The target is a pyrroline-5-carboxylate reductase catalytic N-terminal domain-containing protein from Pseudomonas.

Target sequence: MSRTLFLIFAGMVLCTSQAMADSLKLSVIGAGNVGGTLGTLWVKAGHSVMFSSRHPEELDDLVKSAGPNARAGTVSEAAAWGDVIVLSVPYGAMPALSEQLKGKLDGKVVFSTSNPFSGRDGDIGRKALDTGVALADQQYLPGIHLARAFNAIGFASMKDQSGQGKALPVFADDAQARDMGARLVRDAGFVPVLFPLARANEGLPGGPLAGIWSEAELKGKLAP

Starting nanobody, numbered sequentially along its chain: QVQLVESGGGLVQAGGSLRLSCAASGYISGIEWMGWFRQAPGKEREGVAAMFLGFDIPLYADSVKGRFTISRDKGKNTVYLQMDSLKPEDTATYYCAADDGNDHGYLKWHWGQGTQVTVSS

Structure prediction before any mutation:
């Protein structure tokens, strides 16, 4: 009786410390196809999600389809509300958006799905690619804990491949960004594999870490 | 599945003005960006102006800042390019473009047919 009860209690402690985590407040800045899809996956995973744009009244259908823990707000409301700030915006918007968010994201985890494209984003996109996308992010938003993920997977594949044991890279350096970045990838239904933030350009479309992987394949890419 | 229809091109004297419009139709729910490119004979196509629709943020090429203004109809996928103080070097075919929001795979562009702008001296 008491030996068996002790073993069950010890096993339960290990399981509870590994299996349970609190729900998060996720602010998704950019409610297009990518932000909408990921935010919906996170609502289904048990998180509260605020979708944001300049016109939050236009997001009613997205909020309704995502579920009861979804809401809409302005960019300023989202910046104040979330435990984690998810950036899902065209990269050419980063200078104006960062000016609006100046001082509001210090010390927060920022999870960026946003990609620079030299054609769409002009000189802003070209300079970010040349500088390195992670460094460009940090120059726009100083004082954040940066994670990058979901940078080379289309929104339809996010829906169709979720829960299928597929692996995706997560680019982050500090412990807070690594832990939260991995959790958000896992809670969207993918296996996270952590890479240094310095390799973030490799995760952009056309890069060597672009696409969807098995866990073994992606872990094999950790060595140069 | 996305159709872009341009209008408003034409012939104008230097110093004059034109207003281009581009209406998007079809499967438009995922469009995040609409903008204008131009191509003069013998030159590469270049970006002119863009609107990031979820945030109403304009972006301009340096050569047109202060002269051109991009805007959109609230709640609609129509963008306008107001072109003031036109110069002969603005002569080009102007193309409307949009992205379909598949930003995180391969960016897919939708293009209009183009409208001619000719600025005479």
């Amino acid at each position: 009786m008491s030996r068996t009860l002790f073993l069950i209690f010890a096993g339960m402690v290990l399981c509870t410390s590994q299996a349970m985590a609190d729900s998060l407040k996720l602010s998704v800045i950019g409610a297009g196809n990518v932000g909408g899809t990921l935010g919906t996956l996170w609502v289904k995973a048990g998180h509260s999600v605020m979708f944001s744009s300049r016109h939050p009244e236009e997001l009613d259908d997205l909020v309704k389809s995502a579920g009861p823990n979804a809401r809409a707000g302005t960019v300023s409301e989202a910046a104040a509300w979330g435990d984690v700030i998810v950036l899902s915006v065209p990269y050419g918007a980063m200078p104006a958006l960062s000016e609006q968010l100046k001082g509001k994201l210090d010390g927060k985890v920022v999870f960026s799905t946003s990609n620079p494209f030299s054609g769409r984003d002009g000189d802003i996109g070209r300079k970010a690619l040349d500088t390195g996308v992670a460094l460009a992010d940090q120059q726009y938003l100083p004082g954040i804990h940066l994670a990058r993920a979901f940078n080379a997977i289309g929104f339809a594949s996010m829906k169709d491949q979720s829960g299928q044991g597929k692996a995706l890279p997560v680019f982050a350096d500090d412990a807070q960004a690594r832990d939260m970045g991995a959790r958000l990838v896992r809670d969207a239904g993918f296996v996270p594999v952590l890479f240094p933030l310095a390799r973030a350009n490799e995760g952009l479309p056309g890069g060597p870490l672009a696409g969807i992987w098995s866990e073994a394949e992606l872990k094999g890419k950790l060595a140069p | 599945q996305v159709q872009l229809v341009e209008s408003g091109g034409g012939l104008v004297q230097a110093g004059g003005s034109l207003r281009l419009s581009c209406a998007a139709s079809g499967y438009i729910s995922g469009i995040e960006w609409m903008g204008w490119f131009r191509q003069a004979p013998g030159k590469e196509r270049e970006g002119v102006a863009a609107m990031f629709l979820g945030f109403d943020i304009p972006l301009y090429a340096d050569s047109v800042k202060g002269r051109f203004t991009i805007s959109r109809d609230k709640g609609k996928n129509t963008v306008y390019l107001q072109m003031d103080s036109l110069k002969p070097e603005d002569t080009a075919t102007y193309y409307c473009a949009a992205d379909d929001g598949n930003d995180h795979g391969y960016l897919k562009w939708h293009w209009g047919q183009g409208t001619q702008v000719t600025v005479s001296s």

All structures and binding effects described here come from a structure prediction model, not from experiments.

## Trial 1: Arginine in CDR1

The first replacement is W to R at position 33 of the binder, where tryptophan rests against target R120. It is predicted to be severely damaging, and the starting design stays. The model cannot place this binder reliably, but repulsion between two neighbouring arginines is a plausible cause.

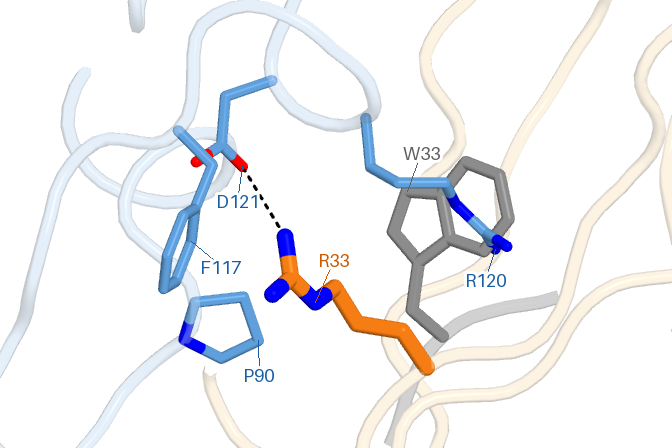
W to R at position 33 near target F117, R120 and D121, with the old side chain gray, the new one orange and target residues blue. Here and below, any dashes link polar atoms that lie close in one sampled model; the text follows the consensus of the predictions, so the two can differ.

## Trial 2: Redistributing bulk in CDR3

This trial combines G to L at position 101, D to G at 103 and L to F at 107. G101 grazes target N33, V34 and F155. D103 and L107 both meet target F117 and R120, with D103 forming a salt bridge to the arginine.

The modelled interaction gets much weaker. No dependable arrangement emerges, so the removed salt bridge and altered loop flexibility are only suspects.

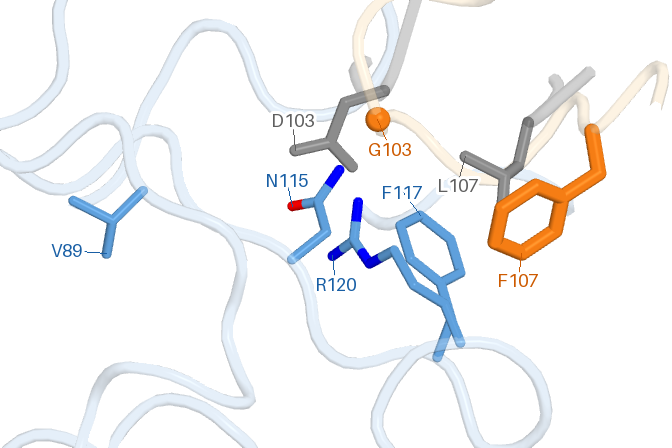
D to G at position 103 and L to F at 107, near target F117 and R120.

## Trial 3: Around target N33

The replacements are G to A at position 30 in CDR1, plus G to N at 101 and N to H at 102 in CDR3. Both glycines brush target N33, while N102 lies against target F155.

The set is predicted to impair binding and is dropped. The binder's placement is uncertain, leaving no contacts to explain why.

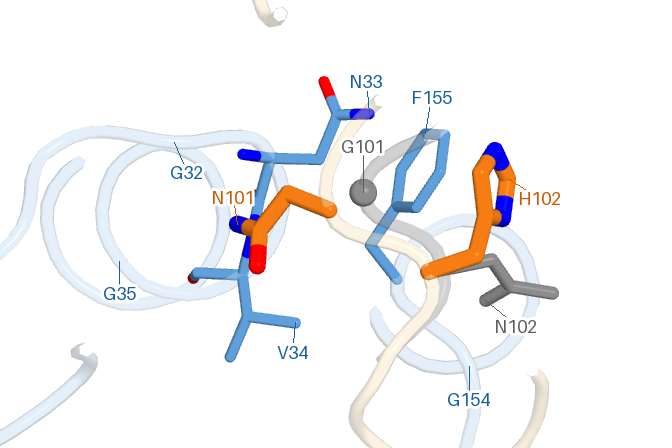
G to N at position 101 and N to H at 102, near target N33, V34 and F155.

## Trial 4: Isoleucine in CDR3

Next comes G to I at position 105, where glycine only skims target G154 and P205. This is predicted to improve binding greatly and becomes the best design so far.

I105 fits against target A152, I153, G154 and P205, probably covering a largely nonpolar surface that glycine leaves open. Elsewhere, binder F52 reaches target R120, while D103 loses its salt bridge to that residue.

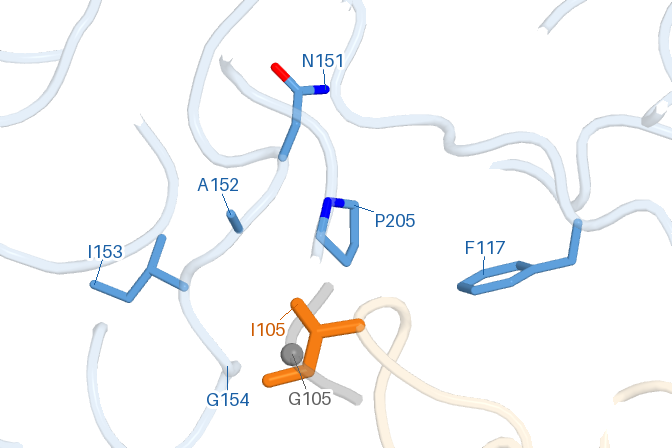
G to I at position 105, with target A152, I153, G154 and P205.

## Trial 5: Two glutamates and a glycine

CDR2 receives G to E at position 54 and D to E at 56, and CDR3 receives H to G at 104. G54 shares a backbone hydrogen bond with target R54, and D56 meets target R54 and H55. H104 touches target V34 and N151 and hydrogen-bonds to N115 and F150.

The modelled interaction gets stronger, and all three carry forward. E54 lies along target G30, A31 and S53, bonding to the A31 backbone, and E56 forms a salt bridge with target R54. These gains may outweigh the lost histidine contacts, though no replacement is tested alone.

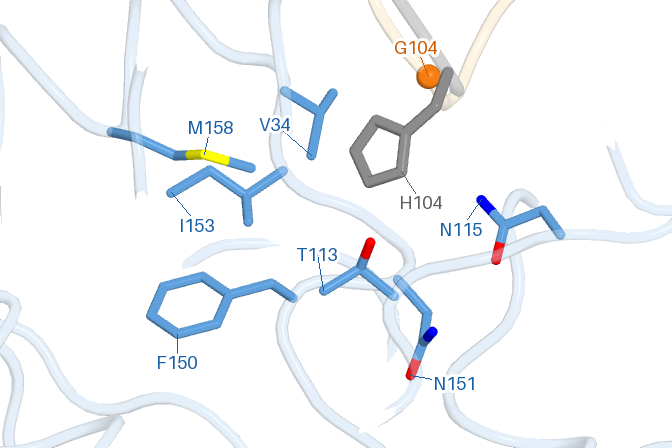
H to G at position 104, with target V34, N115, F150 and N151.

## Trial 6: Two acids and a hydroxyl

This trial makes E to N at position 32 in CDR1, with D to G at 99 and Y to F at 106 in CDR3. The old contacts are all faint: E32 with target G32 and N33, D99 with target R120, and Y106 with target F117.

The combination is predicted to be highly damaging and is discarded. N32 meets target P90, but G99 and F106 hold no lasting contact. Binder W33 loses its hydrogen bond to target R120 and CDR2 sheds contacts, suggesting that the effects spread beyond the replaced residues.

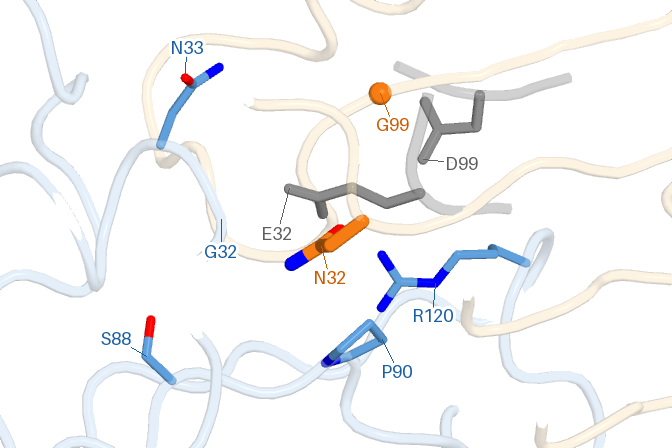
E to N at position 32 and D to G at 99, near target N33, P90 and R120.

## Trial 7: Charges in two loops

The replacements are E to K at position 54, F to D at 55 and L to E at 107. E54 bonds to the target A31 backbone, and L107 leans on target F117 and R120. F55 occupies a pocket that includes target I29, V75, V89 and L97.

Predicted binding falls sharply, so none is kept. The binder shifts, leaving K54 with glancing contacts, D55 with only target R54, and E107 disengaged. Replacing the ring in a hydrophobic pocket with a charge probably contributes.

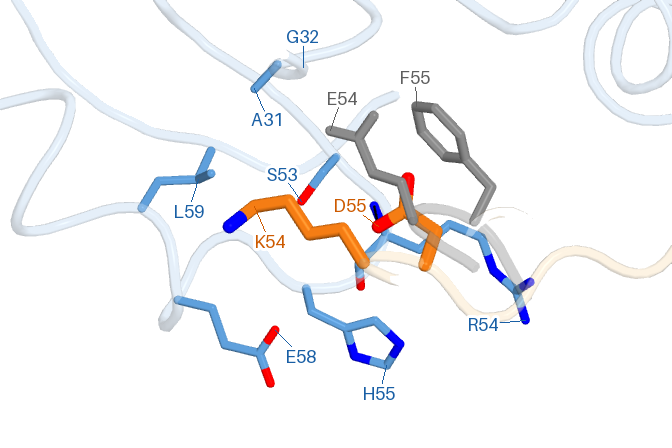
E to K at position 54 and F to D at 55, near target A31, R54 and H55.

## Trial 8: Moving an aromatic ring

Here F to L at position 52 and I to W at 57 in CDR2 accompany N to D at 102. F52 covers target P90, G92, A93 and R120, I57 sits against target A93, A96 and L97, and N102 grazes target N33 and F155.

The modelled interaction gets far weaker, and the set is dropped. Without a trustworthy placement, one can only guess that the resized side chains fit the target helix around A93 poorly.

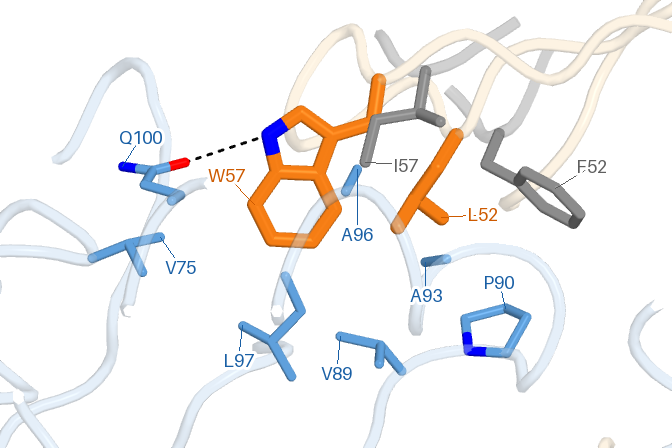
F to L at position 52 and I to W at 57, with target P90, A93, A96 and L97.

## Trial 9: Two tryptophans and an aspartate

This trial makes W to A at position 33, D to Q at 103 and W to F at 109. Both tryptophans touch target R120, with W33 also bonding to its backbone. D103 now only skims target I153, G154 and F155.

The trio is predicted to be advantageous and becomes the best design so far. A33 and F109 still reach target R120, binder D99 regains a salt bridge to it, and Q103 meets target F117. Smaller side chains may let the loops settle around the arginine. Tryptophan 33 appears dispensable here, which points to the incoming arginine as the problem in trial 1.

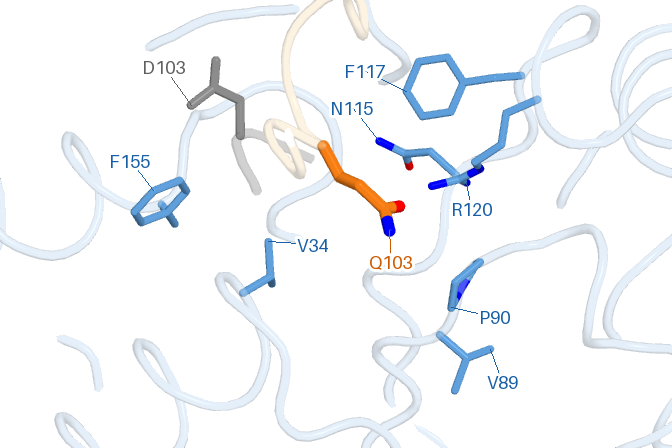
D to Q at position 103, with target F117, R120 and F155.

## Trial 10: Alanine in CDR3

The only replacement is D to A at position 99, whose aspartate forms that salt bridge with target R120. It is predicted to be tolerated, with essentially no change, and is not adopted.

A99 still touches the arginine, while binder Q103 gains hydrogen bonds to the backbone of target F155 and A156. These may offset the lost charge pair.

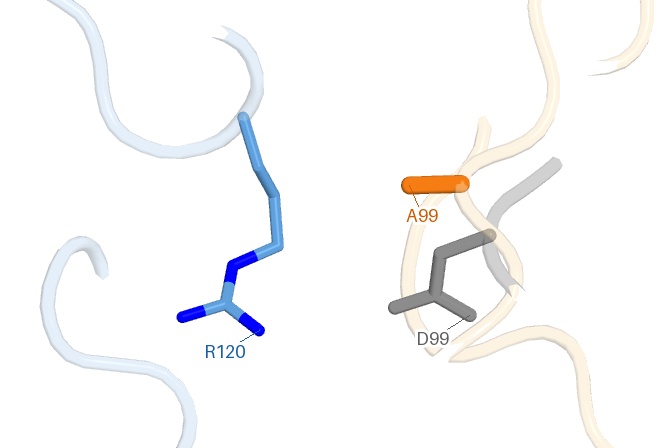
D to A at position 99, beside target R120.

## Trial 11: Three positions along CDR3

D to A at position 99 returns, with Y to S at 106 and L to I at 107. D99 pairs with target R120, Y106 rests on target P205 and G206, and L107 meets target F117 and R120.

Together they are predicted to improve binding, and all carry forward. A99 and I107 keep their predecessors' neighbours, S106 brushes target F117, and Q103 again bonds to the target F155 backbone. Since A99 alone makes no difference, the gain probably involves position 106 or 107, though the contacts do not show how.

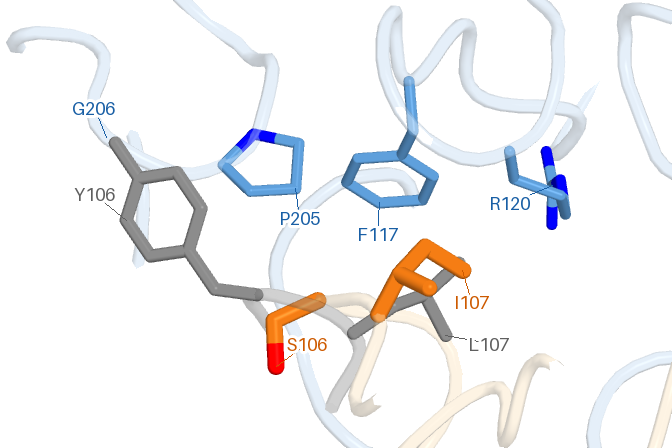
Y to S at position 106 and L to I at 107, with target F117, R120, P205 and G206.

## Trial 12: Lysine in CDR2

This trial tests I to K at position 57, where isoleucine lies against target A93, A96 and L97. The modelled interaction gets much weaker, so isoleucine stays.

K57 retains only target A96, and binder F52 and E54 lose contacts too. A flexible, charged side chain seems a poor substitute for branched hydrocarbon on this nonpolar helix face.

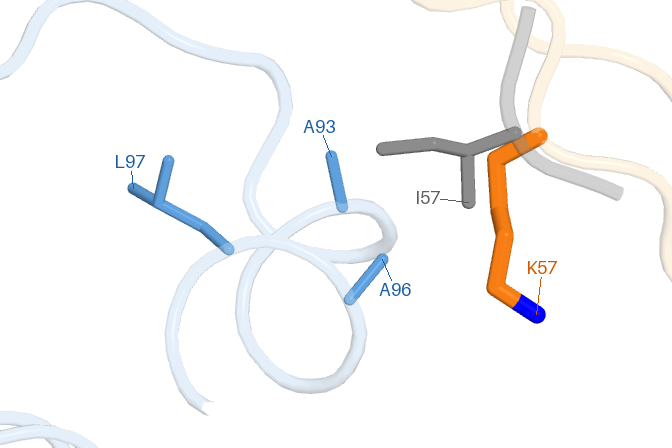
I to K at position 57, with target A93, A96 and L97.

## Trial 13: Two tyrosines and a proline

The replacements are G to Y at position 30, F to Y at 55 and F to P at 109. Binder G30 grazes target N33, F55 fills its hydrophobic pocket, and F109 touches target G119.

They are predicted to impair binding severely and are discarded. Y30 reaches target N33 and F155, Y55 hydrogen-bonds to target G30 and S52 but leaves I29, and P109 has no stable partner. The new bonds may not repay the cost of burying a hydroxyl, or proline may distort CDR3.

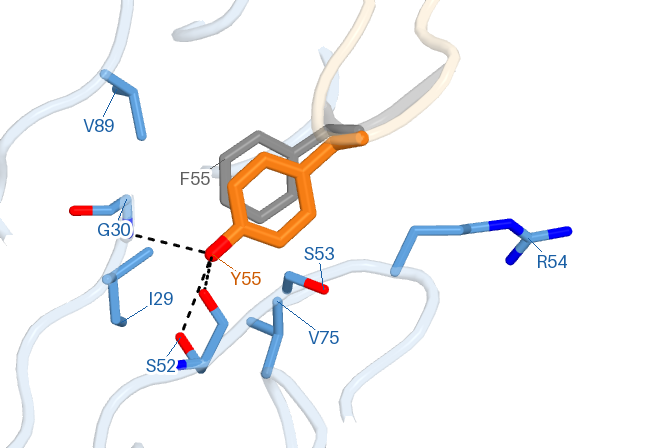
F to Y at position 55, with target I29, G30, S52, V75 and V89.

## Trial 14: One replacement per loop

This trial joins S to L at position 29, F to E at 52 and G to R at 104. S29 lightly touches target N33, F52 covers the patch around target P90, and the G104 backbone bonds to target N115.

The predicted damage is large, and nothing carries forward. The model finds no convincing arrangement. An acid on a mostly nonpolar patch, or crowding by arginine, could be responsible.

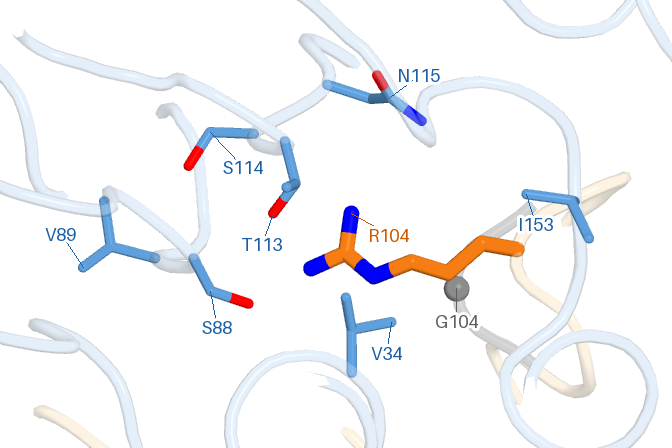
G to R at position 104, with target V34, V89, T113 and N115.

## Trial 15: Hydrophobic bulk in CDR2

The replacements are E to L at position 54, E to W at 56 and I to Y at 57. The glutamates engage target A31, R54 and H55, while I57 sits on the target helix around A96.

The modelled interaction weakens greatly, and the set is rejected. W56 bonds to target R54 and E58, but L54 loses its predecessor's hydrogen bonds, and Y57 trades target L97 for R54. Binder F52 and F55 also lose contacts, suggesting that the whole loop fits less snugly.

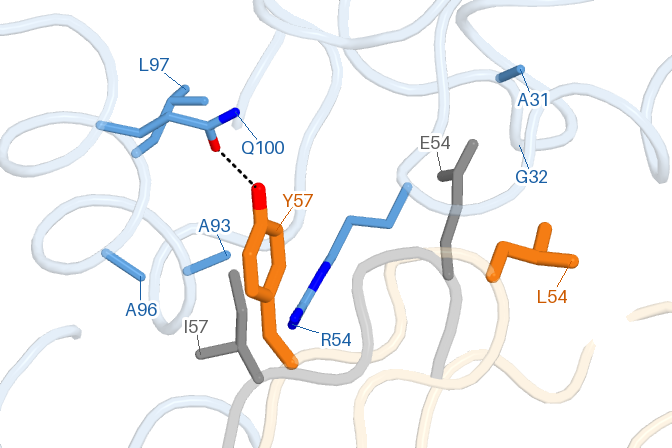
E to L at position 54 and I to Y at 57, with target A31, R54, A93 and L97.

## Trial 16: Resizing CDR3 side chains

Here Q to Y at position 103 comes with I to A at 105 and F to H at 109. Q103 bonds to the backbone of target F155 and A156, I105 contacts target A152 and I153, and F109 meets target G119.

This is predicted to be damaging and is not kept. Y103 moves to target V89 and P90, A105 makes only light contacts, and H109 adds target R120. A looser hold on the target's 152–156 stretch is a likely explanation.

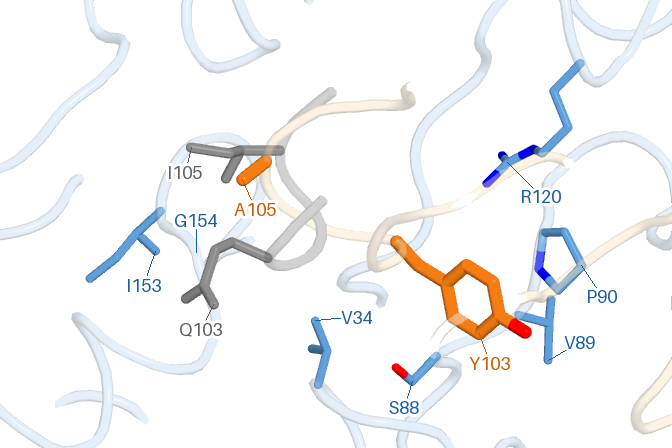
Q to Y at position 103 and I to A at 105, with the old binder overlaid on the new pose, near target V89, P90 and I153.

## Trial 17: Around target R120

This trial makes F to Q at position 52, A to L at 99 and F to T at 109. F52 spans target P90, G92, A93 and R120, A99 touches that arginine, and F109 meets target G119.

Binding is predicted to be strongly impaired. Q52 keeps only target P90, L99 stays on the arginine, and T109 disengages. Binder F55 and I57 both lose target L97, so removing the two rings may loosen the wider interface.

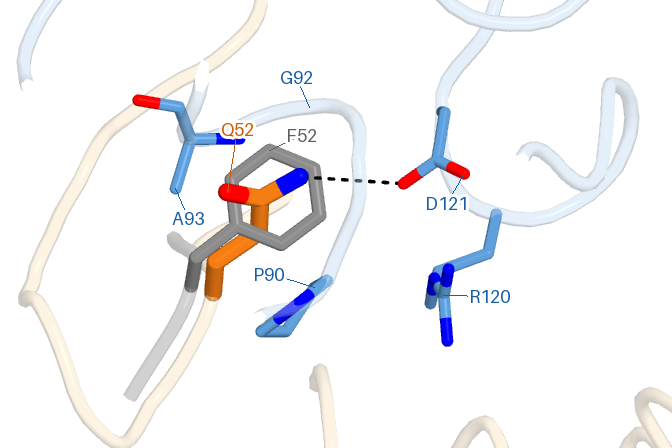
F to Q at position 52, with target P90, G92, A93 and R120.

## What this target wants from a binder

The best design overall comes from trial 11 and also carries the replacements from trials 4, 5 and 9. Its interface is modelled with confidence, and its predicted binding is far better than the starting nanobody's.

Final sequence: QVQLVESGGGLVQAGGSLRLSCAASGYISGIEAMGWFRQAPGKEREGVAAMFLEFEIPLYADSVKGRFTISRDKGKNTVYLQMDSLKPEDTATYYCAAADGNQGISIKFHWGQGTQVTVSS

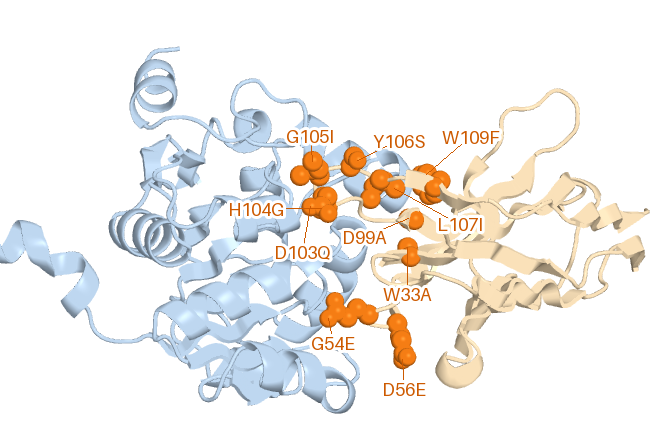
The final complex, with the target pale blue, the binder pale orange and side chains that differ from the start as orange spheres.

In CDR2, the predictions favor a hydrophobic core: F52 over target P90 and A93, F55 in the pocket of target I29, V75, V89 and L97, and I57 along the target helix. Beside them, glutamates at 54 and 56 supply hydrogen bonds to target A31, R54 and H55.

In CDR3, they favor isoleucine at 105 against target A152 and I153, the only gain traced to a single replacement. Glutamine at 103 bonds to the target backbone at F155 and A156, and glycine suffices at 104. Nonpolar A99, I107 and F109 line the target's 117–120 stretch, while E32 in CDR1 provides a salt bridge to target R120.

The predictions argue most directly against arginine at binder position 33 and lysine at 57. With less certainty, because the replacements come in groups, they also disfavor giving up phenylalanine at 52 or 55, putting a large aromatic at 57, and shrinking the side chain at 105.